Client: The target is a short-chain dehydrogenase from Burkholderia sp. ABCPW 14: MLNGKGIIVNTTTQSNEKDAPHVALPVDLRDWFAGKAMNAAMNAAMMTFKPSSIAIYASMSKVIAEVAYIVADAMLKARDQ

The starting antibody Fv, numbered sequentially along each chain, is: VH: QVQLVQSGAEVKKPGSSVKVSCKASGGSISRNFISWVRQAPGQGLEWMGWILPRNGTTNYAQKFQGRVIITADESSNTAYMELNSLKSEDTAVYYCAKTDFYLLKVLLGLPDSYTVIWGQGTMVTVSS VL: DIVLTQTPLSLPVSLGDQASISCRSSQSLLARNGQTRLHWYLQKPGQSPKLLIYKASNRASGVPDRFSGSGSGTDFTLKISRVEAEDLGVYFCSQDIDFPRITFGAGTKLELK

Structure prediction before any mutation:
Amino acid sequence: MLNGKGIIVNTTTQSNEKDAPHVALPVDLRDWFAGKAMNAAMNAAMMTFKPSSIAIYASMSKVIAEVAYIVADAMLKARDQ
Amino acid sequence: QVQLVQSGAEVKKPGSSVKVSCKASGGSISRNFISWVRQAPGQGLEWMGWILPRNGTTNYAQKFQGRVIITADESSNTAYMELNSLKSEDTAVYYCAKTDFYLLKVLLGLPDSYTVIWGQGTMVTVSS
Amino acid sequence: DIVLTQTPLSLPVSLGDQASISCRSSQSLLARNGQTRLHWYLQKPGQSPKLLIYKASNRASGVPDRFSGSGSGTDFTLKISRVEAEDLGVYFCSQDIDFPRITFGAGTKLELK
Repeated sequence: MLNGKGIIVNTTTQSNEKDAPHVALPVDLRDWFAGKAMNAAMNAAMMTFKPSSIAIYASMSKVIAEVAYIVADAMLKARDQ
Repeated sequence: QVQLVQSGAEVKKPGSSVKVSCKASGGSISRNFISWVRQAPGQGLEWMGWILPRNGTTNYAQKFQGRVIITADESSNTAYMELNSLKSEDTAVYYCAKTDFYLLKVLLGLPDSYTVIWGQGTMVTVSS
Repeated sequence: DIVLTQTPLSLPVSLGDQASISCRSSQSLLARNGQTRLHWYLQKPGQSPKLLIYKASNRASGVPDRFSGSGSGTDFTLKISRVEAEDLGVYFCSQDIDFPRITFGAGTKLELK
């Protein structure tokens, strides 16, 4: 509903389309927390390590993704207690 | 203090498999990498791979890819290394080592320290 | 892959000597955060390796101050100011800047003349 000077413009591109709504599904909270943790973990990893090849970078990235979900699970547990 | 106690020495025939255990006491293995490193008689240290026991994520050295299986059981606080298709050049002392899960420590704001605890080693002899 | 080259492979000494062990890396071990990810281990005869120096220059807990580590991005030195009998064994350098890959140097055996 805001358009420039405080008026929001509705995203009217949908009004011309035959598409089934590709509704952005609500982000799973675990995946959202993992996404935030992934940014922090990747930044920390790139400051700490220097993968010497694409294959090693891929292996490192897999570990970082696992770390991100460990943190996300801890955040979910803390939220619900 | 955390201690790692490995299973006893083994004598194996070529073509067989070995599974070495590494049990931790005085602390959980869940928040650490457990690495496996071997040392052939009179030779240096050779990294084989590691596991993050929390979720079973593994990484293997290219030399051992396809022959090594590293697993962990959180309930028994034990990691395992299985080496298949044994050859005489696999005769070595096999060590487990517990290292800090550095990235998780950084993300949690914990001190950037570095610690390594080694098991006592397990001699595996492959003889024809 | 990162290769660590140690020299000498054998270092005969007398007790009380200063000893110097070199480790050279095929690639820089200096991280963007200013840490140098080179580590030193001592393996005494019949024992498992034990961490001696981490991140090039930091002594692990319980390591005497006669041990010191130094170095730049590819060239590293472990020094022992006065060798004692309990210092005999094999010294390994190791790197983990190539995480999740880890490599070791071939080792330097510190032994009596």

Consultant: Every structure and binding effect here comes from computation rather than measurement.

Client: The first mutant pairs heavy V106→P with light L30→E. The valine rests against target A44, and the leucine's backbone hydrogen-bonds to target K50. What happens?

Consultant: It is a predicted loss, so the starting design remains the incumbent. Light E30 keeps the backbone bond, but heavy P106 has no lasting contact. Heavy R31 gains a salt bridge to target E66, while packing on target A44, M60 and V63 thins. Proline may distort CDR-H3, though neither change is isolated.

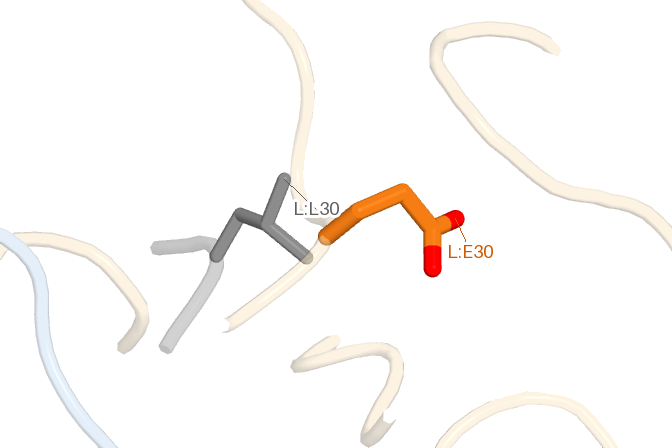
Light L30→E has no target residue near enough to draw; close-ups show old side chains in gray, new ones in orange and target residues in blue. In every panel, a dashed line is a polar contact in that particular model; the text follows the consensus of the predictions, so the two can differ.

Client: What about light I97→K and P100→H, in CDR-L3? I97 touches target F49 and K50, with a backbone bond to K50; P100 lies against target S59 and M60.

Consultant: They are predicted to diminish binding sharply. No reliable binding mode emerges, so new contacts are unknown. A lysine beside target K50 might be repelled, or histidine might reshape the loop.

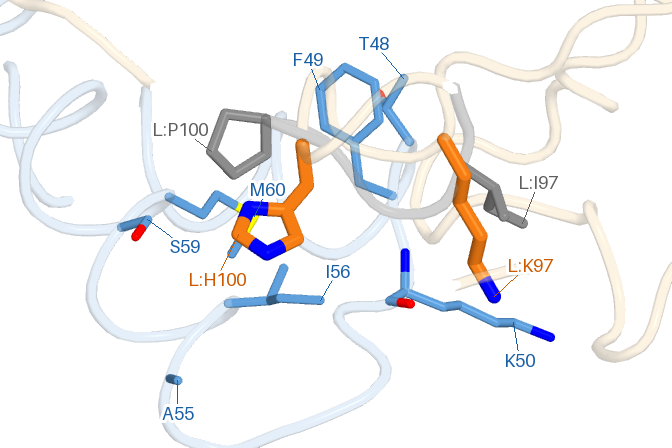
Light I97→K and P100→H are overlaid on the earlier pose near target F49, K50, S59 and M60.

Client: And heavy L103→I alone? This CDR-H3 leucine contacts target A44, A45 and F49.

Consultant: Predicted binding is essentially unchanged, and the incumbent stays. Isoleucine keeps target A45 and F49 but lets go of A44. This nonpolar patch seems to accept either shape.

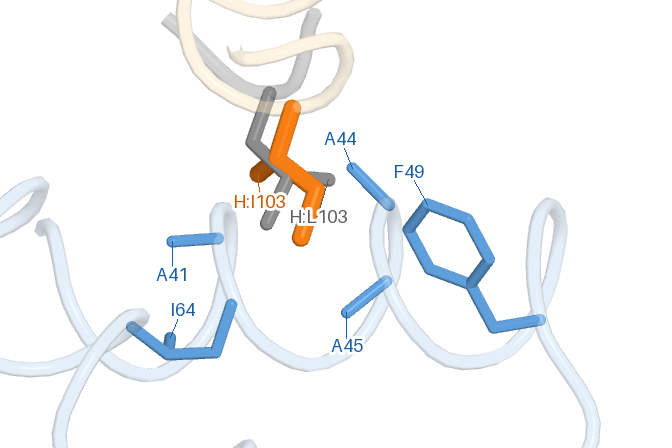
Heavy L103→I is shown with target A44, A45 and F49.

Client: Take heavy F33→Y with light A31→L and N33→S. The phenylalanine touches target V63 and the alanine target T48. The asparagine hydrogen-bonds to target T48 and the M47 backbone.

Consultant: That brings a large predicted loss, with no trustworthy pose. Serine may be too short to reproduce the asparagine's bonds, and either larger residue could crowd the interface.

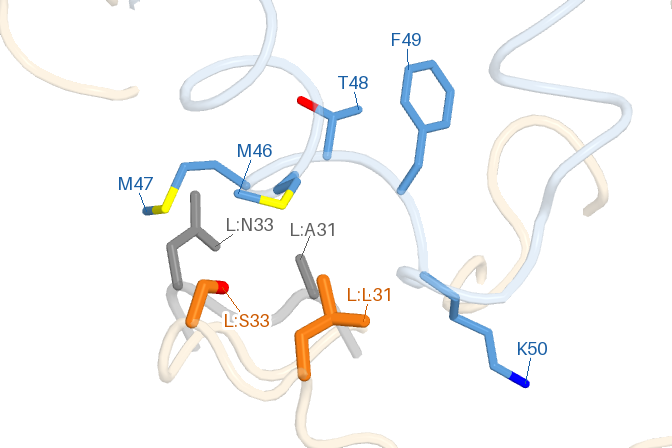
Light A31→L and N33→S appear near target M47 and T48.

Client: How do heavy W50→L and light Q27→K fare? The tryptophan meets target V63, and the glutamine just grazes target S52.

Consultant: The prediction is about level, so neither is kept. Neither new residue holds a steady contact. Heavy L107 picks up target V67, while light R101 leaves target I56. The original contacts may be dispensable, or the shifts may cancel.

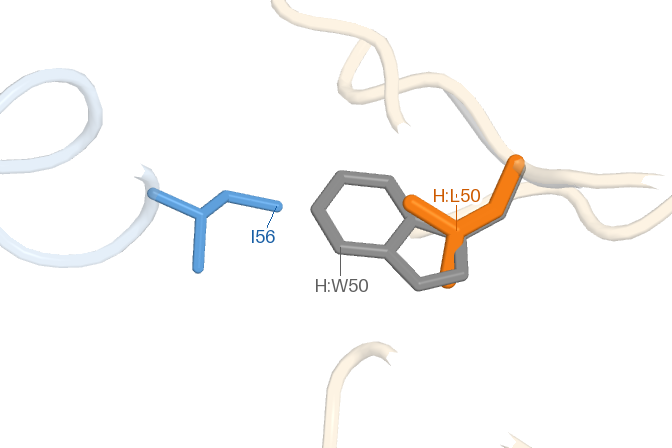
Heavy W50→L is shown with target I56, the old binder overlaid on the new pose.

Client: Consider heavy N55→Y and Y102→T with light R37→S. N55 hydrogen-bonds to target E66, while Y102 and R37 both cover target T48 and F49.

Consultant: This mutant is predicted to diminish binding. Heavy Y55 leans on target E66 and I70, and heavy T57 takes over hydrogen bonding to E66. But heavy T102 loses its contacts and light S37 only brushes target T48. Uncovering target T48 and F49 is a plausible cost.

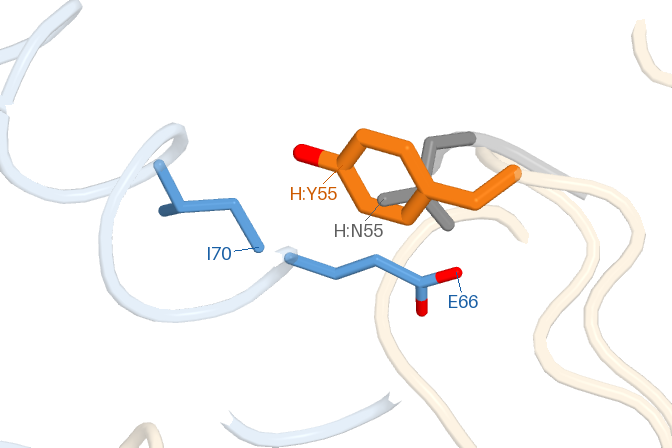
Heavy N55→Y is drawn beside target E66 and I70.

Client: What of light N33→F and F99→I? N33 makes those bonds to target M47 and T48, and F99 nestles against target F49, M60 and V63.

Consultant: The predicted loss is severe, and the pose becomes uncertain. Phenylalanine cannot make asparagine's side-chain hydrogen bonds, and isoleucine may not span the patch an aromatic ring covers. Either could be responsible.

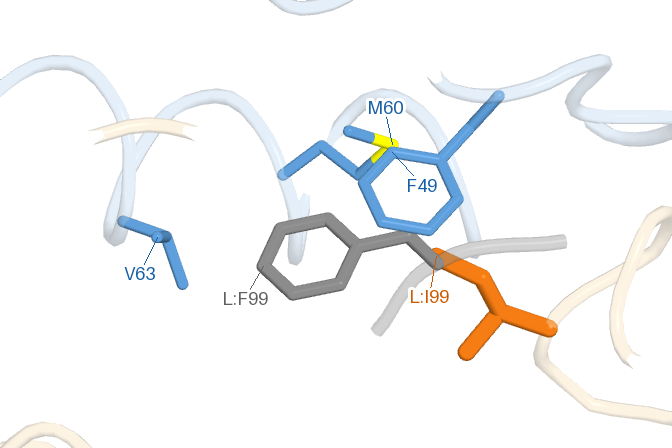
Light F99→I is shown among target F49, M60 and V63.

Client: Now heavy Y102→N with light D96→L and D98→K? The tyrosine covers target T48 and F49, and D96 skims F49. D98 hydrogen-bonds to target S52's backbone and side chain, and touches target I56.

Consultant: Together they are predicted to diminish binding greatly, leaving no dependable pose. Lysine cannot accept hydrogen bonds as aspartate does, and the tyrosine ring is gone too, so several causes are possible.

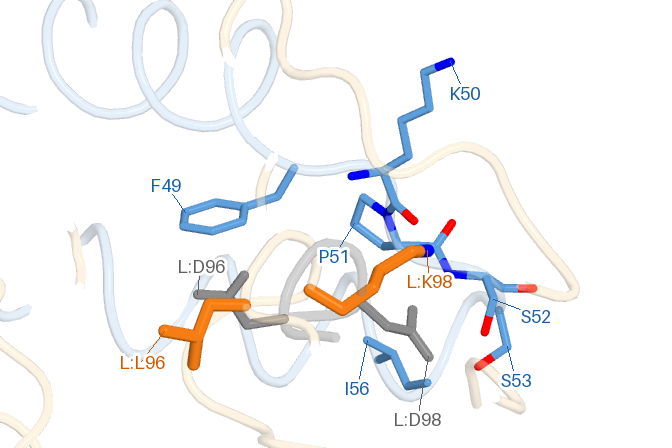
Light D96→L and D98→K are overlaid on the earlier pose near target F49, S52 and I56.

Client: Suppose heavy L52→K, F101→N and L103→I come together. L52 grazes target I70, F101 rests on target V67, and L103 contacts target A44, A45 and F49.

Consultant: This is a predicted gain, and the mutant becomes the incumbent. Heavy K52 forms a salt bridge with target E66. Heavy N101 only skims target V63 and V67, while heavy I103 reaches both, plus A41, A45 and F49. Heavy N59 adds a hydrogen bond to target S59. Since L103→I alone was neutral, the charge pair or room freed by the smaller asparagine may matter.

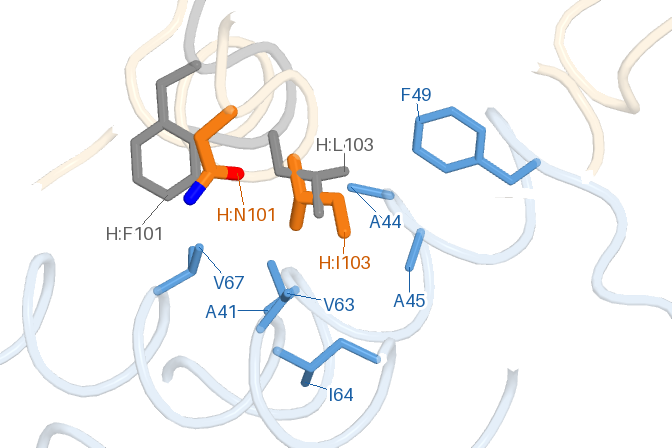
Heavy L103→I and F101→N are shown with target A41, A45, F49, V63 and V67.

Client: From there, what do heavy F33→Y and W50→M do? Both old rings touch target V63, and the tryptophan now also meets target S59.

Consultant: They give a large predicted loss. Heavy Y33 still contacts target V63, heavy M50 hardly does, and heavy I103 loses target A41. These modest shifts don't explain the size. Replacing heavy W50 was tolerated earlier, whereas both mutants with heavy Y33 fare badly, making its hydroxyl a suspect, though it is never tested alone.

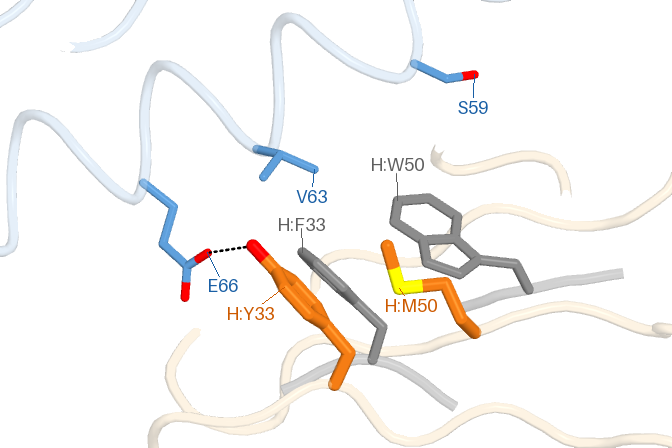
Heavy F33→Y and W50→M appear with target S59, V63 and E66.

Client: How about heavy R54→K and I103→L with light R101→S? R54 lies against target E66, I103 spans target A41, A45, F49, V63 and V67, and R101 now only brushes target I56.

Consultant: Expect these to diminish binding. Heavy K54 scarcely reaches target E66, while light S101 settles against target I56. Heavy L103 trades target A41 and F49 for A44 and I64. Heavy Y102, heavy V106 and light F99 lose target F49, A44 and M60, respectively. Looser nonpolar packing may be the cost, with no single change clearly to blame.

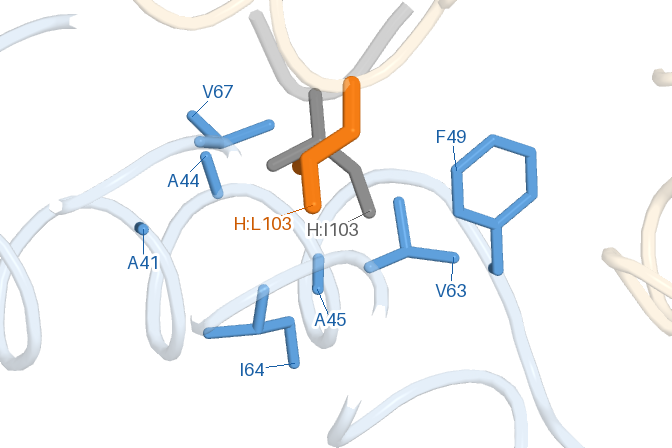
Heavy I103→L is drawn among target A41, A44, A45, F49, V63, I64 and V67.

Client: And light R101→I alone, replacing the arginine that brushes target I56?

Consultant: It is predicted to boost binding and joins the incumbent. The isoleucine sits against target I56, probably a better match for that nonpolar side chain than a flexible, charged arginine. The gain comes despite heavy W50 and light F99 leaving target V63, and heavy I103 leaving target F49.

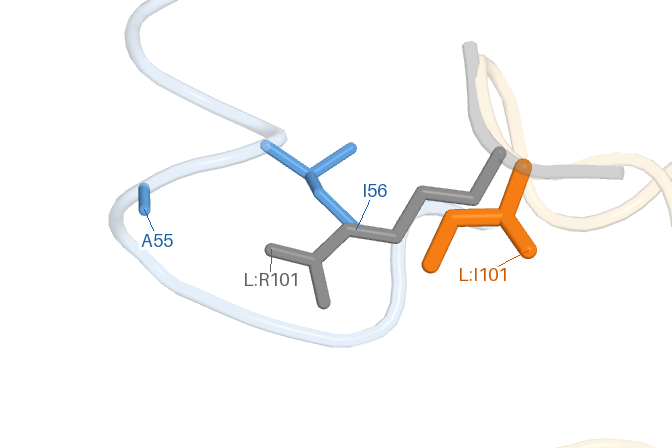
Light R101→I is shown beside target A55 and I56.

Client: Next door is light P100→E. The proline now contacts target I56.

Consultant: The result is a steep predicted loss, without a credible pose. Proline may help shape CDR-L3 in this particular design, but there are no new contacts to support an explanation.

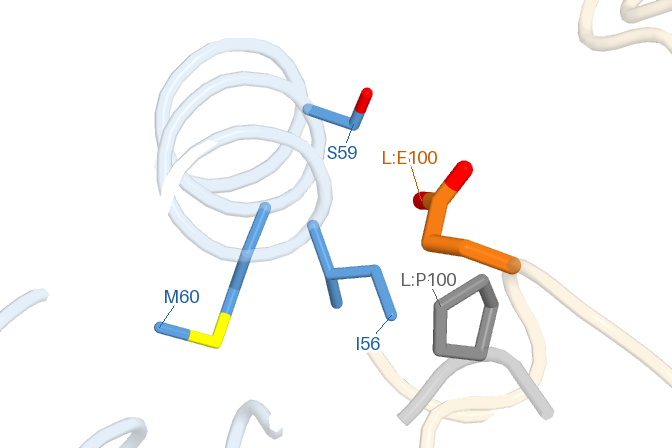
Light P100→E appears near target I56, S59 and M60.

Client: What does light A31→K do? The CDR-L1 alanine sits against target T48.

Consultant: It is predicted to diminish binding greatly, and no convincing pose remains. Lysine may be too bulky here, or repelled by nearby target K50. Crowding would also fit the earlier mutant with leucine at this position.

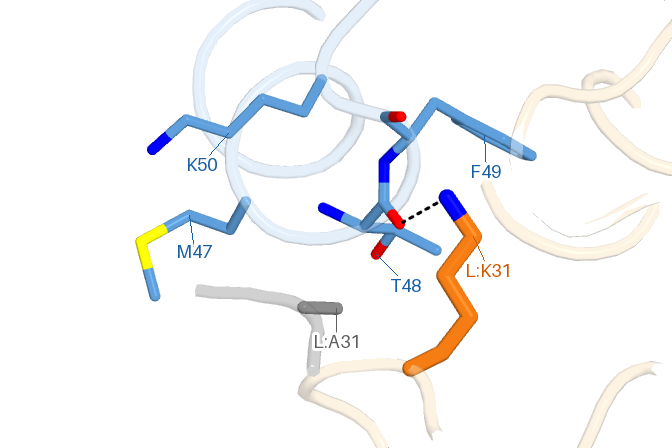
Light A31→K is shown with target M47, T48, F49 and K50.

Client: And heavy V106→L together with light P100→E? The valine rests on target A44 and the proline on target I56.

Consultant: The pair yields a predicted gain and becomes the incumbent. Light E100 contacts target F49, while heavy L106 only skims target A44. Heavy I103 picks up A44 but leaves V67, and heavy W50 and K52 meet target V63. Heavy K52 packs less against target E66, and light N33 loses one bond to target M47. The glutamate alone fared badly, so the leucine evidently changes how it is accommodated, though the contacts don't reveal how.

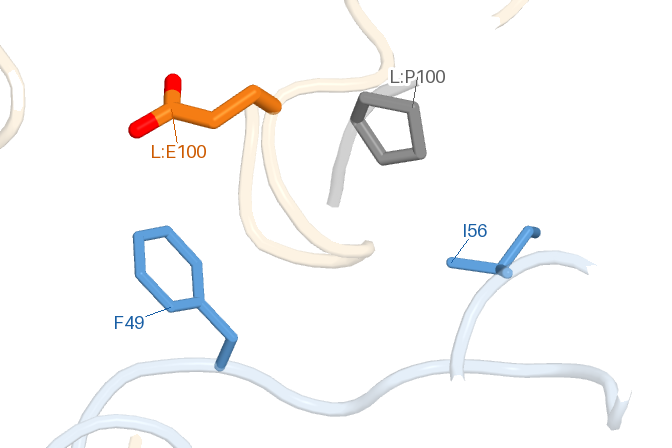
Light P100→E is drawn with target F49 and I56.

Client: Which design is best overall?

Consultant: That one, with a large predicted gain over the start and a confidently modelled interface. It carries heavy L52→K, F101→N, L103→I and V106→L, plus light P100→E and R101→I: VH: QVQLVQSGAEVKKPGSSVKVSCKASGGSISRNFISWVRQAPGQGLEWMGWIKPRNGTTNYAQKFQGRVIITADESSNTAYMELNSLKSEDTAVYYCAKTDNYILKLLLGLPDSYTVIWGQGTMVTVSS VL: DIVLTQTPLSLPVSLGDQASISCRSSQSLLARNGQTRLHWYLQKPGQSPKLLIYKASNRASGVPDRFSGSGSGTDFTLKISRVEAEDLGVYFCSQDIDFEIITFGAGTKLELK

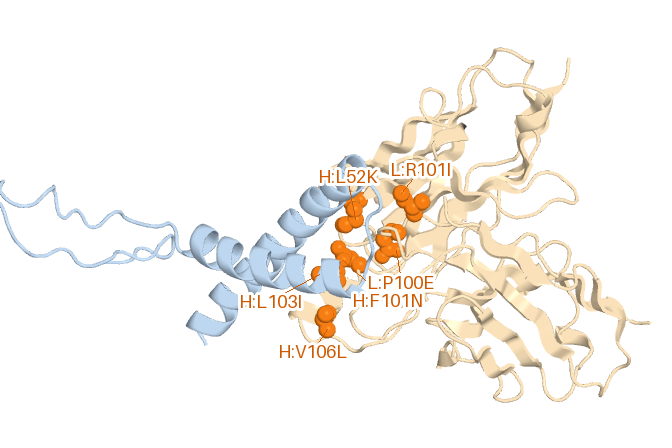
The final complex shows the target in pale blue, the binder in pale orange and the changed side chains as orange spheres.

Client: What does this target want from a binder?

Consultant: The predictions favor nonpolar side chains along its helices: heavy I103 against target A41, A44, A45 and I64, heavy L104, L107 and L108 along target V67, I70 and V71, and light I101 on target I56. They favor rings at heavy F33 by target V63, heavy Y102 by target T48, and light F99 across target F49, M60 and V63.

Polar partners complete the modelled interface. Heavy K52 supplies a positive charge and heavy N55 a hydrogen bond to target E66. Light N33 bonds to target M47 and T48, light D98 to target S52, and the backbones of light L30 and I97 to target K50.

The predictions argue against enlarging light A31. Less certainly, since these changes come in groups, they disfavor tyrosine at heavy 33, proline at heavy 106, shrinking heavy Y102, and replacing light N33, I97, D98 or F99. Light 100 depends on context: glutamate is favored there only alongside heavy L106.